The target was the tRNA (cytidine/uridine-2'-O-)-methyltransferase TrmJ from unclassified Gemmatimonadota.

Target sequence: MKCSLAGCGGWGNWFGVAAAAGCGFVETGRILHDLESWSWLDEDNNVRRTPEIAHSAQRTAHALIVVVLHEPQDLVNIAHVVRGMKNFGVRDLRLVNPREYEAYRVEGIAHQTQDILARVRTYATLEAALGDCVHIVGCTARGRTAKRNLQRPRDAAGEIVALGDREPVALLFGREDKGLSNEALDRCHRIVTIPSDPAYASLNLGHAVIIMLYELALAQGAEARPFKAPRRPSEPADAAELERLFADIARALHAIEFFKTRNSGGVMRTMREIAHRAPLDAREAKLLRAMAIEVTKYGERLARSGLHVDR

Starting minibinder sequence: GVSGMSDDEFLEYLKKNAKKKSFADWLEDDEFADRLLDALYNNPDPKEFFRKLMEIFGPYAFLFVFFAIIIRK

A model of the two together, with the target as the first chain:
């Protein structure tokens, strides 16, 4: 999967990163191609990329979560639920008196979900579907005047994950047009309400499931990769500082003869676009300026010794 | 990996391994990028560190730093 570095906190694929920063794929490829034409990047020393070692050593904190759909009316919504479950590693789906369900039709919409579909069970009653669950969470868009452990998804997620450590916890969702029945609500140990615009409060069943599963994933992965904070945050760079930076970069690239066979205006436009989309703070701009000046000095030393960067 | 190395150990590692990967492969190396920025932000003389980096990779090492900063955003 191409994971955006902005979303994963890491480097990832340079081309994917340039696209996320708004740099054209051709422009990024041209810059990288030019760098690979340097003789000091000897292809004879190009080591094969170190294979990624698949981690099977995950300590799964995956709670035993069961998604239970009570009287789902639309096969397409079941397919969206299955896709969302796959995205978040939840594999136990129980259907109570579905209006229609055929695994092959769901697979036709939710590709590559056989591991979930092989496990799906249909039940005639809520009692049969919920009987082994130690905690039943009713998921609704509607609040009730009488409180029965009414919470927001984020407020409930930690306890749901903890309760599901050893025994199954059900997330119970009602039918698309009516929501949870009073009988279903009476079986719930707690009710979680997904906040939405009161003027348009009804949520699609698949969206409601995905919101809940996302909050549970965050609660389970508290020790997973958080987004990295800026290493040394500082004030934003102002326009004058940025113009000085771009001038220093252009001079540095000229000093090492980077522009001999290249469109300098196009290269600098790409550099500007990337930097503006970032954007740079004052410390980052200062650091880059200092380095551009060192590149200029390097190019000037080579010129005095009769050497060229592209030998 | 490189995250536990001192800055001098990191530079020695790079001297030994710079030609074992293409420039594009170095750009894609998340561990390298994270360690590089750590050195540049925390080394008491980041200009000298960068000069040594240029001795290893040439002056286009600037692009490692430029893209490392941009991507972290």
């Amino acid at each position: 999967m191409k994971c955006s570095l902005a979303g994963c906190g890491g480097w990832g694929n340079w081309f994917g990163v340039a696209a996320a920063a708004g740099c054209g794929f051709v422009e990024t490829g041209r810059i990288l191609h030019d760098l690979e034409s340097w003789s000091w990047l000897d292809e004879d020393n190009n080591v094969r990329r170190t294979p990624e070692i698949a981690h099977s050593a995950q300590r799964t904190a995956h709670a035993l979560i069961v998604v239970v759909l009570h009287e789902p009316q639309d096969l397409v919504n079941i397919a969206h639920v299955v896709r969302g479950m796959k995205n978040f590693g939840v594999r136990d789906l129980r259907l109570v008196n579905p209006r229609e369900y055929e695994a092959y039709r769901v697979e036709g919409i939710a590709h590559q979900t056989q591991d979930i579909l092989a496990r799906v069970r249909t039940y005639a009653t809520l009692e049969a579907a919920l009987g082994d669950c130690v905690h039943i969470v009713g998921c609704t868009a509607r609040g009730r005047t009488a409180k029965r452990n009414l919470q927001r998804p984020r407020d409930a997620a930690g306890e749901i994950v903890a309760l599901g450590d050893r025994e199954p916890v059900a997330l119970l969702f009602g039918r698309e047009d009516k929501g949870l029945s009073n009988e279903a609500l009476d079986r719930c140990h707690r009710i979680v309400t997904i906040p939405s615009d009161p003027a348009y409060a009804s949520l699609n069943l698949g969206h409601a499931v995905i919101i809940m599963l996302y909050e549970l994933a965050l609660a389970q992965g508290a020790e997973a990769r958080p987004f990295k904070a800026p290493r040394r945050p500082s004030e934003p760079a102002d326009a004058a500082e940025l113009e000085r930076l771009f001038a220093d970069i252009a001079r540095a690239l000229h000093a090492i003869e980077f522009f001999k066979t290249r469109n300098s205006g196009g290269v600098m436009r790409t550099m500007r676009e990337i930097a503006h989309r970032a954007p740079l703070d004052a410390r980052e701009a200062k650091l880059l300026r200092a380095m551009a000046i060192e590149v200029t000095k390097y190019g000037e030393r080579l010129a005095r010794s009769g050497l060229h960067v592209d030998r | 990996g490189v995250s536990g190395m001192s800055d001098d150990e990191f530079l020695e590692y790079l001297k030994k391994n710079a030609k074992k990967k293409s420039f594009a492969d170095w750009l894609e190396d998340d561990e390298f990028a994270d360690r590089l920025l750590d050195a540049l932000y925390n080394n008491p003389d980041p200009k000298e560190f960068f000069r040594k980096l240029m001795e290893i990779f040439g002056p286009y090492a600037f692009l490692f730093v430029f893209f490392a900063i941009i991507i972290r955003k």

All structures and binding outcomes described here were computed rather than measured.

## Mutant 1: Leu40Ile, Met54Phe, Phe62Tyr and Phe67Gln

The predicted effect of Leu40Ile, Met54Phe, Phe62Tyr and Phe67Gln on binding was detrimental, so the starting design remained the template, the best design so far. Ile40, in helix 3, still met target Met291, while Phe54, in helix 4, kept target Val295 and Tyr298 but lost Glu294. In helix 5, Tyr62 gained a hydrogen bond to the backbone of target Leu288 but lost Ile249, and Gln67 gave up target Trp11 and Ile274, only grazing Trp38. Adding polarity to this hydrophobic face may have been costly, although no replacement was tested alone.

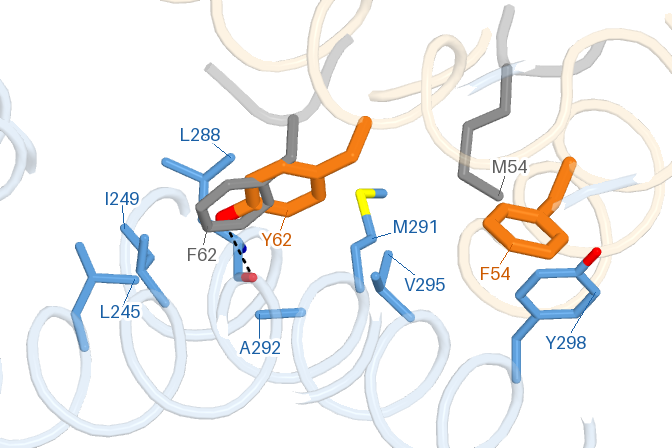
Phe62Tyr and Met54Phe, with old side chains in gray, new ones in orange, and target residues including Ile249, Leu288, Val295 and Tyr298 in blue. Dashes in these pictures mark polar contacts in a single prediction; the text follows the consensus of the predictions, so the two can differ.

## Mutant 2: Phe23His

When Phe23His was applied to the template, predicted binding went down, and the replacement was dropped. Neither residue at this helix 2 position touched the target consistently. The pose shifted, bringing binder Lys47 into a salt bridge with target Glu294 but also near the like charge of Lys297. These opposing changes did not clearly explain the decline.

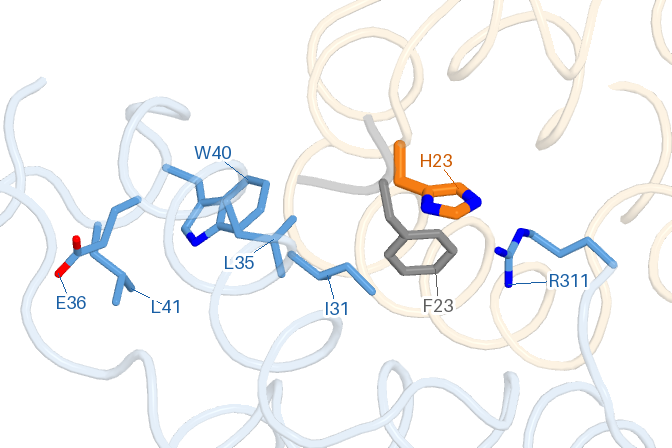
Phe23His, with target Ile31, Leu35 and Trp40.

## Mutant 3: Phe23Ile

The binder with Phe23Ile was predicted to underperform the template and was set aside. Isoleucine likewise made no lasting target contact, and new packing of binder Lys73 against target Glu284 did not account for the loss. The phenyl ring may have supported the binder's own fold better than either substitute.

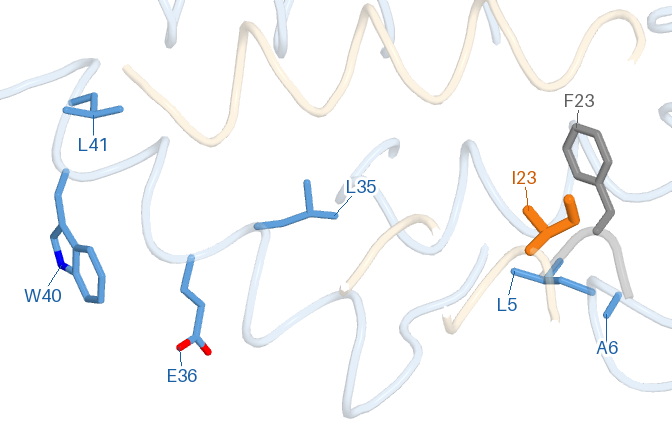
Phe23Ile, with target Leu5, Leu35 and Trp40.

## Mutant 4: Ala68Ile

When Ala68Ile was introduced, predicted affinity for the target held, and the template was unchanged. Neither side chain at this helix 5 position engaged the target. In the shifted pose, binder Lys47 reached target Ala290 and binder Lys73 packed against target Glu284, without evident benefit.

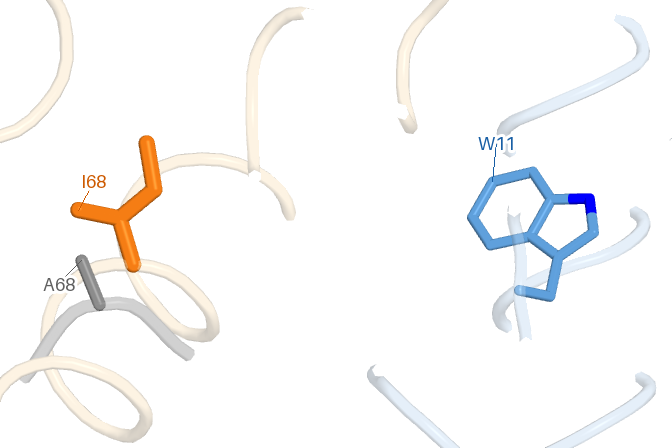
Ala68Ile, with target Trp11.

## Mutant 5: Ala33Phe

Ala33Phe was made in helix 3, and the computed outcome was a decline in binding, so alanine was kept. Neither residue had a stable target contact. Elsewhere the binder gained interactions, including a hydrogen bond from Tyr41 to target Glu284 and packing of Ile70 against target Leu280, so the contacts left the decline unexplained.

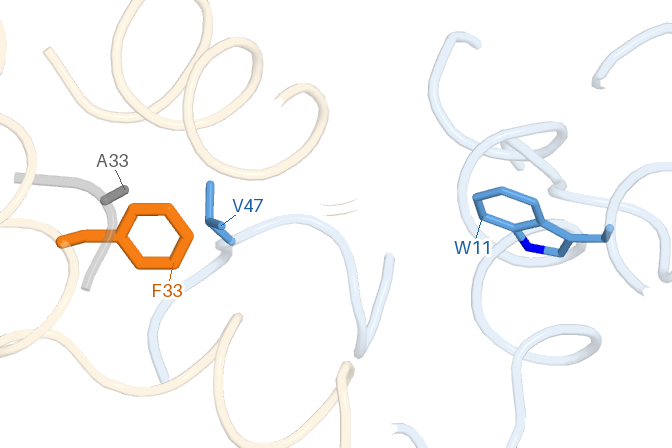
Ala33Phe, with target Trp11 and Val47.

## Mutant 6: Tyr41Phe

With Tyr41Phe, predicted affinity increased, and this mutant became the template. In helix 3, Tyr41 had rested against target Arg231 and Leu287, with a backbone hydrogen bond to Arg283. Phe41 lacked that bond in this model but packed against all three residues and Glu284. Removing the hydroxyl probably let the ring settle against the leucine and the aliphatic portions of the charged side chains.

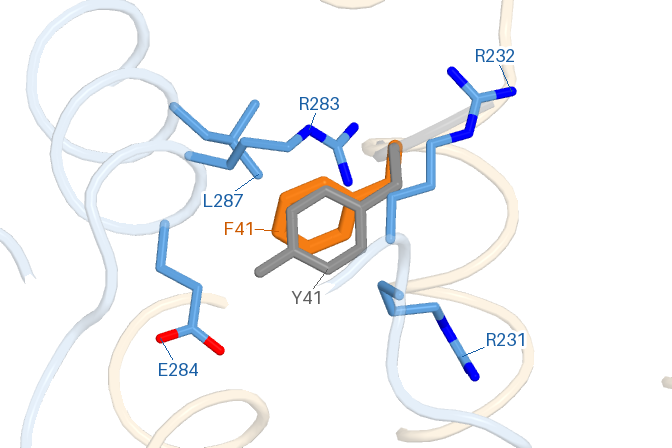
Tyr41Phe, with target Arg231, Arg283, Glu284 and Leu287.

## Mutant 7: Asp34Gln, Leu40Gln, Phe57Leu and Phe66Ile

The modelled effect of Asp34Gln, Leu40Gln, Phe57Leu and Phe66Ile on binding was strongly detrimental, and none was retained. Binder position 34 lost its packing with target Lys228 and its backbone hydrogen bond to Arg231. Gln40 still met target Met291, and position 57 stayed out of contact. In helix 5, Phe66 had lain against target Met271, Ile274 and Leu288, whereas the smaller isoleucine only brushed Leu288. Uncovering this hydrophobic patch was a plausible cause, though inseparable from the other changes.

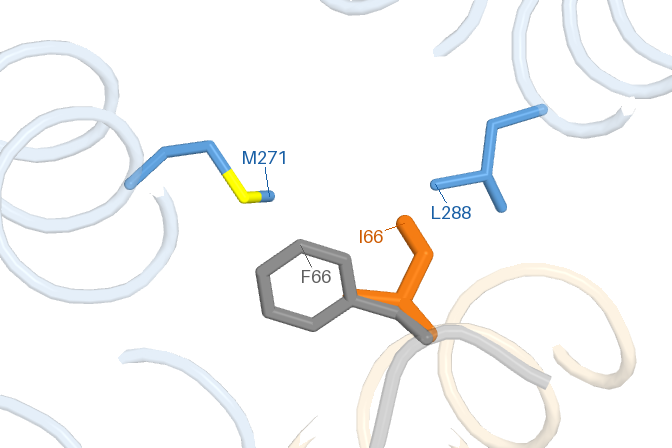
Phe66Ile, with target Met271 and Leu288 and the old binder superimposed on the new pose.

## Mutant 8: Pro59Glu

Once Pro59Glu was applied, predicted binding went down sharply, so proline stayed. Pro59, in helix 5, had contacted target Ile256, Tyr298 and Val309. Glutamate lost Val309, and neighbouring binder Tyr60 parted from target Ile256. The cost of placing a carboxylate against a largely nonpolar surface, perhaps with the loss of proline's rigidity, could explain the size of the drop.

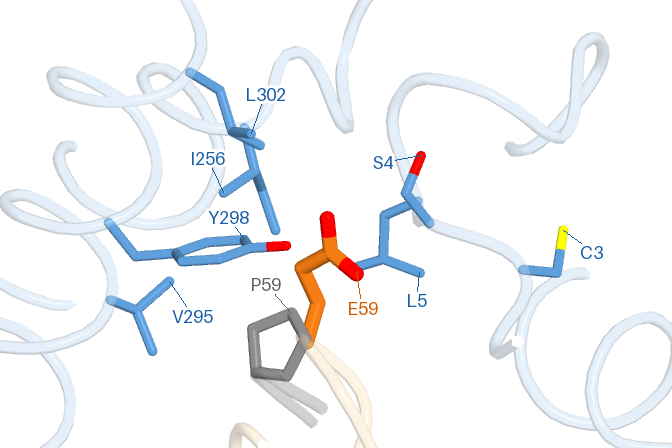
Pro59Glu, with target Ile256, Val295 and Tyr298.

## Mutant 9: Phe23Lys

The binder carrying Phe23Lys was predicted to fall far short of the template and was discarded. Position 23 again had no persistent target contact, yet the binder adopted a different pose. With histidine, isoleucine and lysine all disfavored, an indirect structural role for phenylalanine seemed likely, although the contacts could not establish it.

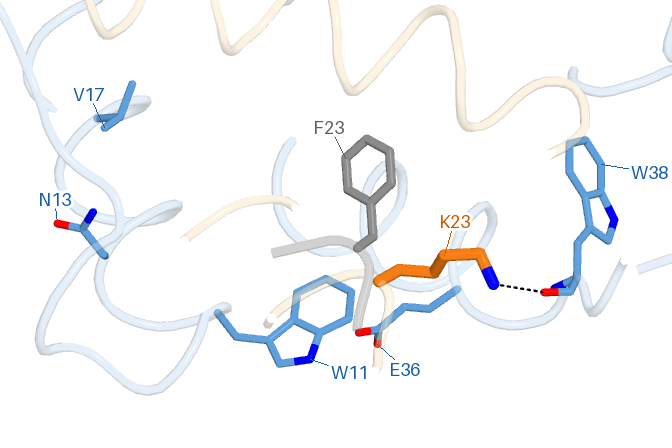
Phe23Lys, with target Trp11, Val17 and Trp38.

## Mutant 10: Lys47Met

When Lys47Met was put into helix 4, predicted affinity rose, and the mutant became the new template. Lysine had only skimmed target Glu294, whereas methionine packed against Ala290, Met291 and Glu294. Its flexible, uncharged side chain apparently suited this stretch of target helix well enough to outweigh a lost contact between binder Met54 and target Val295.

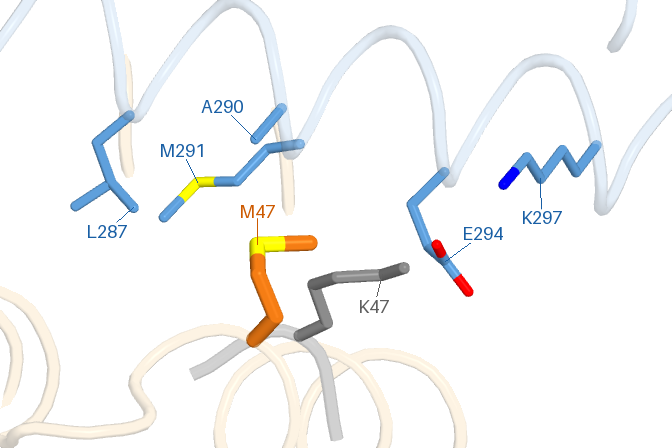
Lys47Met, with target Ala290, Met291 and Glu294.

## Mutant 11: Ala24Lys

Ala24Lys was made in helix 2, with essentially no change in predicted binding, and the template stood. Alanine had lightly touched target Cys3. Lysine lay against target Trp40 and Arg48 and made a backbone hydrogen bond to target Asp34. Binder Lys19 and Phe23 also gained contacts, while binder Phe67 lost target Trp14. The added contacts thus brought no net advantage.

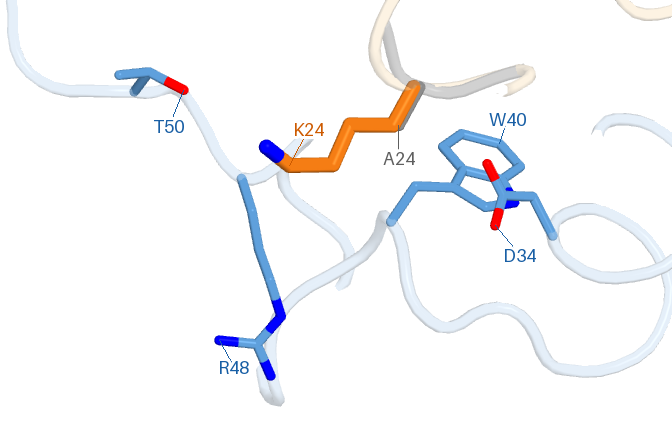
Ala24Lys, with target Asp34, Trp40 and Arg48 and the old binder superimposed on the new pose.

## Mutant 12: Ala24Lys, Leu27Val, Tyr60Asp and Ile71His

With Ala24Lys, Leu27Val, Tyr60Asp and Ile71His together, predicted affinity increased relative to the template, and all four were carried forward. Lys24 and Val27, in helix 2, made no sustained target contact. In helix 5, Tyr60 had packed against target Trp11, Ile256, Phe258, Val309 and Arg311, whereas Asp60 only grazed Gly10 and Trp11. Position 71 moved from target Trp40 to Val47. Target Val295 regained binder Met54 but lost binder Phe50, and binder Pro59 left target Val309. These contacts did not readily explain the gain, and no single replacement could be credited, although Ala24Lys alone had been neutral.

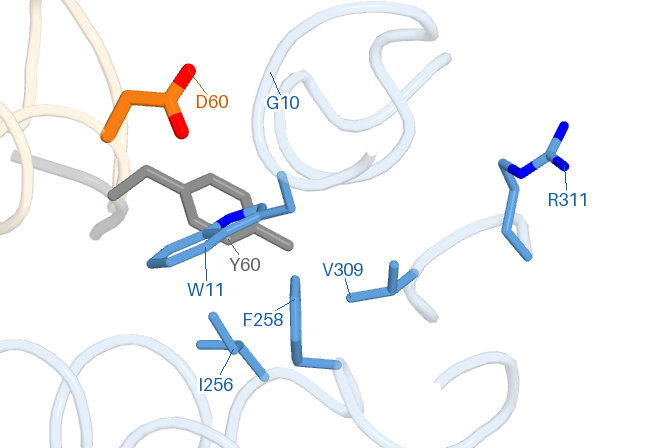
Tyr60Asp, with target Gly10, Trp11, Ile256 and Phe258.

## Mutant 13: Phe50Met

The predicted effect of Phe50Met on binding was unfavorable, and phenylalanine was retained. In helix 4, Phe50 had contacted target Met291 and Glu294, but methionine kept only Met291. Binder Met47 lost both of these partners and binder Pro46 lost target Leu287, although binder Leu40 and Pro59 gained contacts. The rigid ring may therefore have helped seat this whole segment against the target.

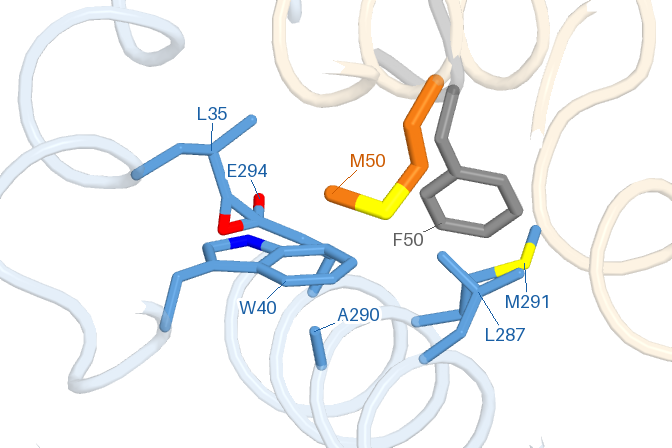
Phe50Met, with target Leu287, Met291 and Glu294 and the old binder superimposed on the new pose.

## Mutant 14: Leu37Trp

When Leu37Trp was applied, predicted binding stayed flat, and the replacement was not adopted. Neither residue at this helix 3 position had a regular partner on the target, which probably explained why the extra bulk mattered little.

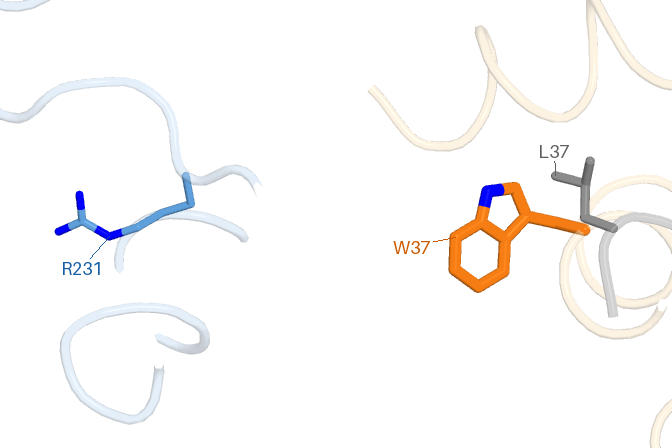
Leu37Trp, with target Arg231.

## The final design

The best design was mutant 12, which carried Ala24Lys, Leu27Val, Tyr41Phe, Lys47Met, Tyr60Asp and Ile71His. It was predicted to bind far better than the starting design, and its interface was modelled with confidence.

Final sequence: GVSGMSDDEFLEYLKKNAKKKSFKDWVEDDEFADRLLDALFNNPDPMEFFRKLMEIFGPDAFLFVFFAIIHRK

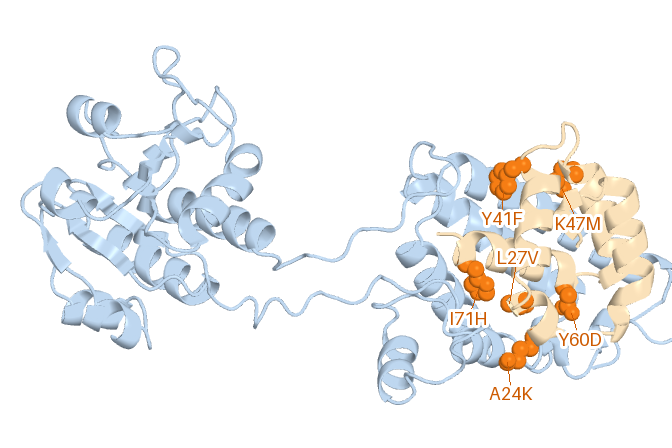
The final complex, with the target in pale blue, the binder in pale orange, and side chains that differ from the start as orange spheres.

The predictions favored a largely hydrophobic binder face against the target helix running from Arg283 to Tyr298. Single replacements supported phenylalanine over tyrosine at binder position 41, beside target Leu287; methionine over lysine at 47 and phenylalanine over methionine at 50, both against target Met291 and Glu294; and proline over glutamate at 59, beside target Ile256 and Tyr298. Binder Met54, Phe62 and Phe66 extended this face over target Val295, Ile249, Leu288 and Ile274, although they were varied only in combinations. Salt bridges from binder Arg51 to target Glu294 and from binder Lys73 to target Glu284 were present in both the starting and final designs but were never tested directly.

The predictions also favored keeping binder Phe23, which rested against target Val17 in the final model, and the small Ala33. They argued against glutamate at 59 and lysine at 23 and, less directly, against a more polar ring at 62 or a smaller side chain at 66. Extra bulk at 37 or 68, outside the contact surface, offered no predicted gain.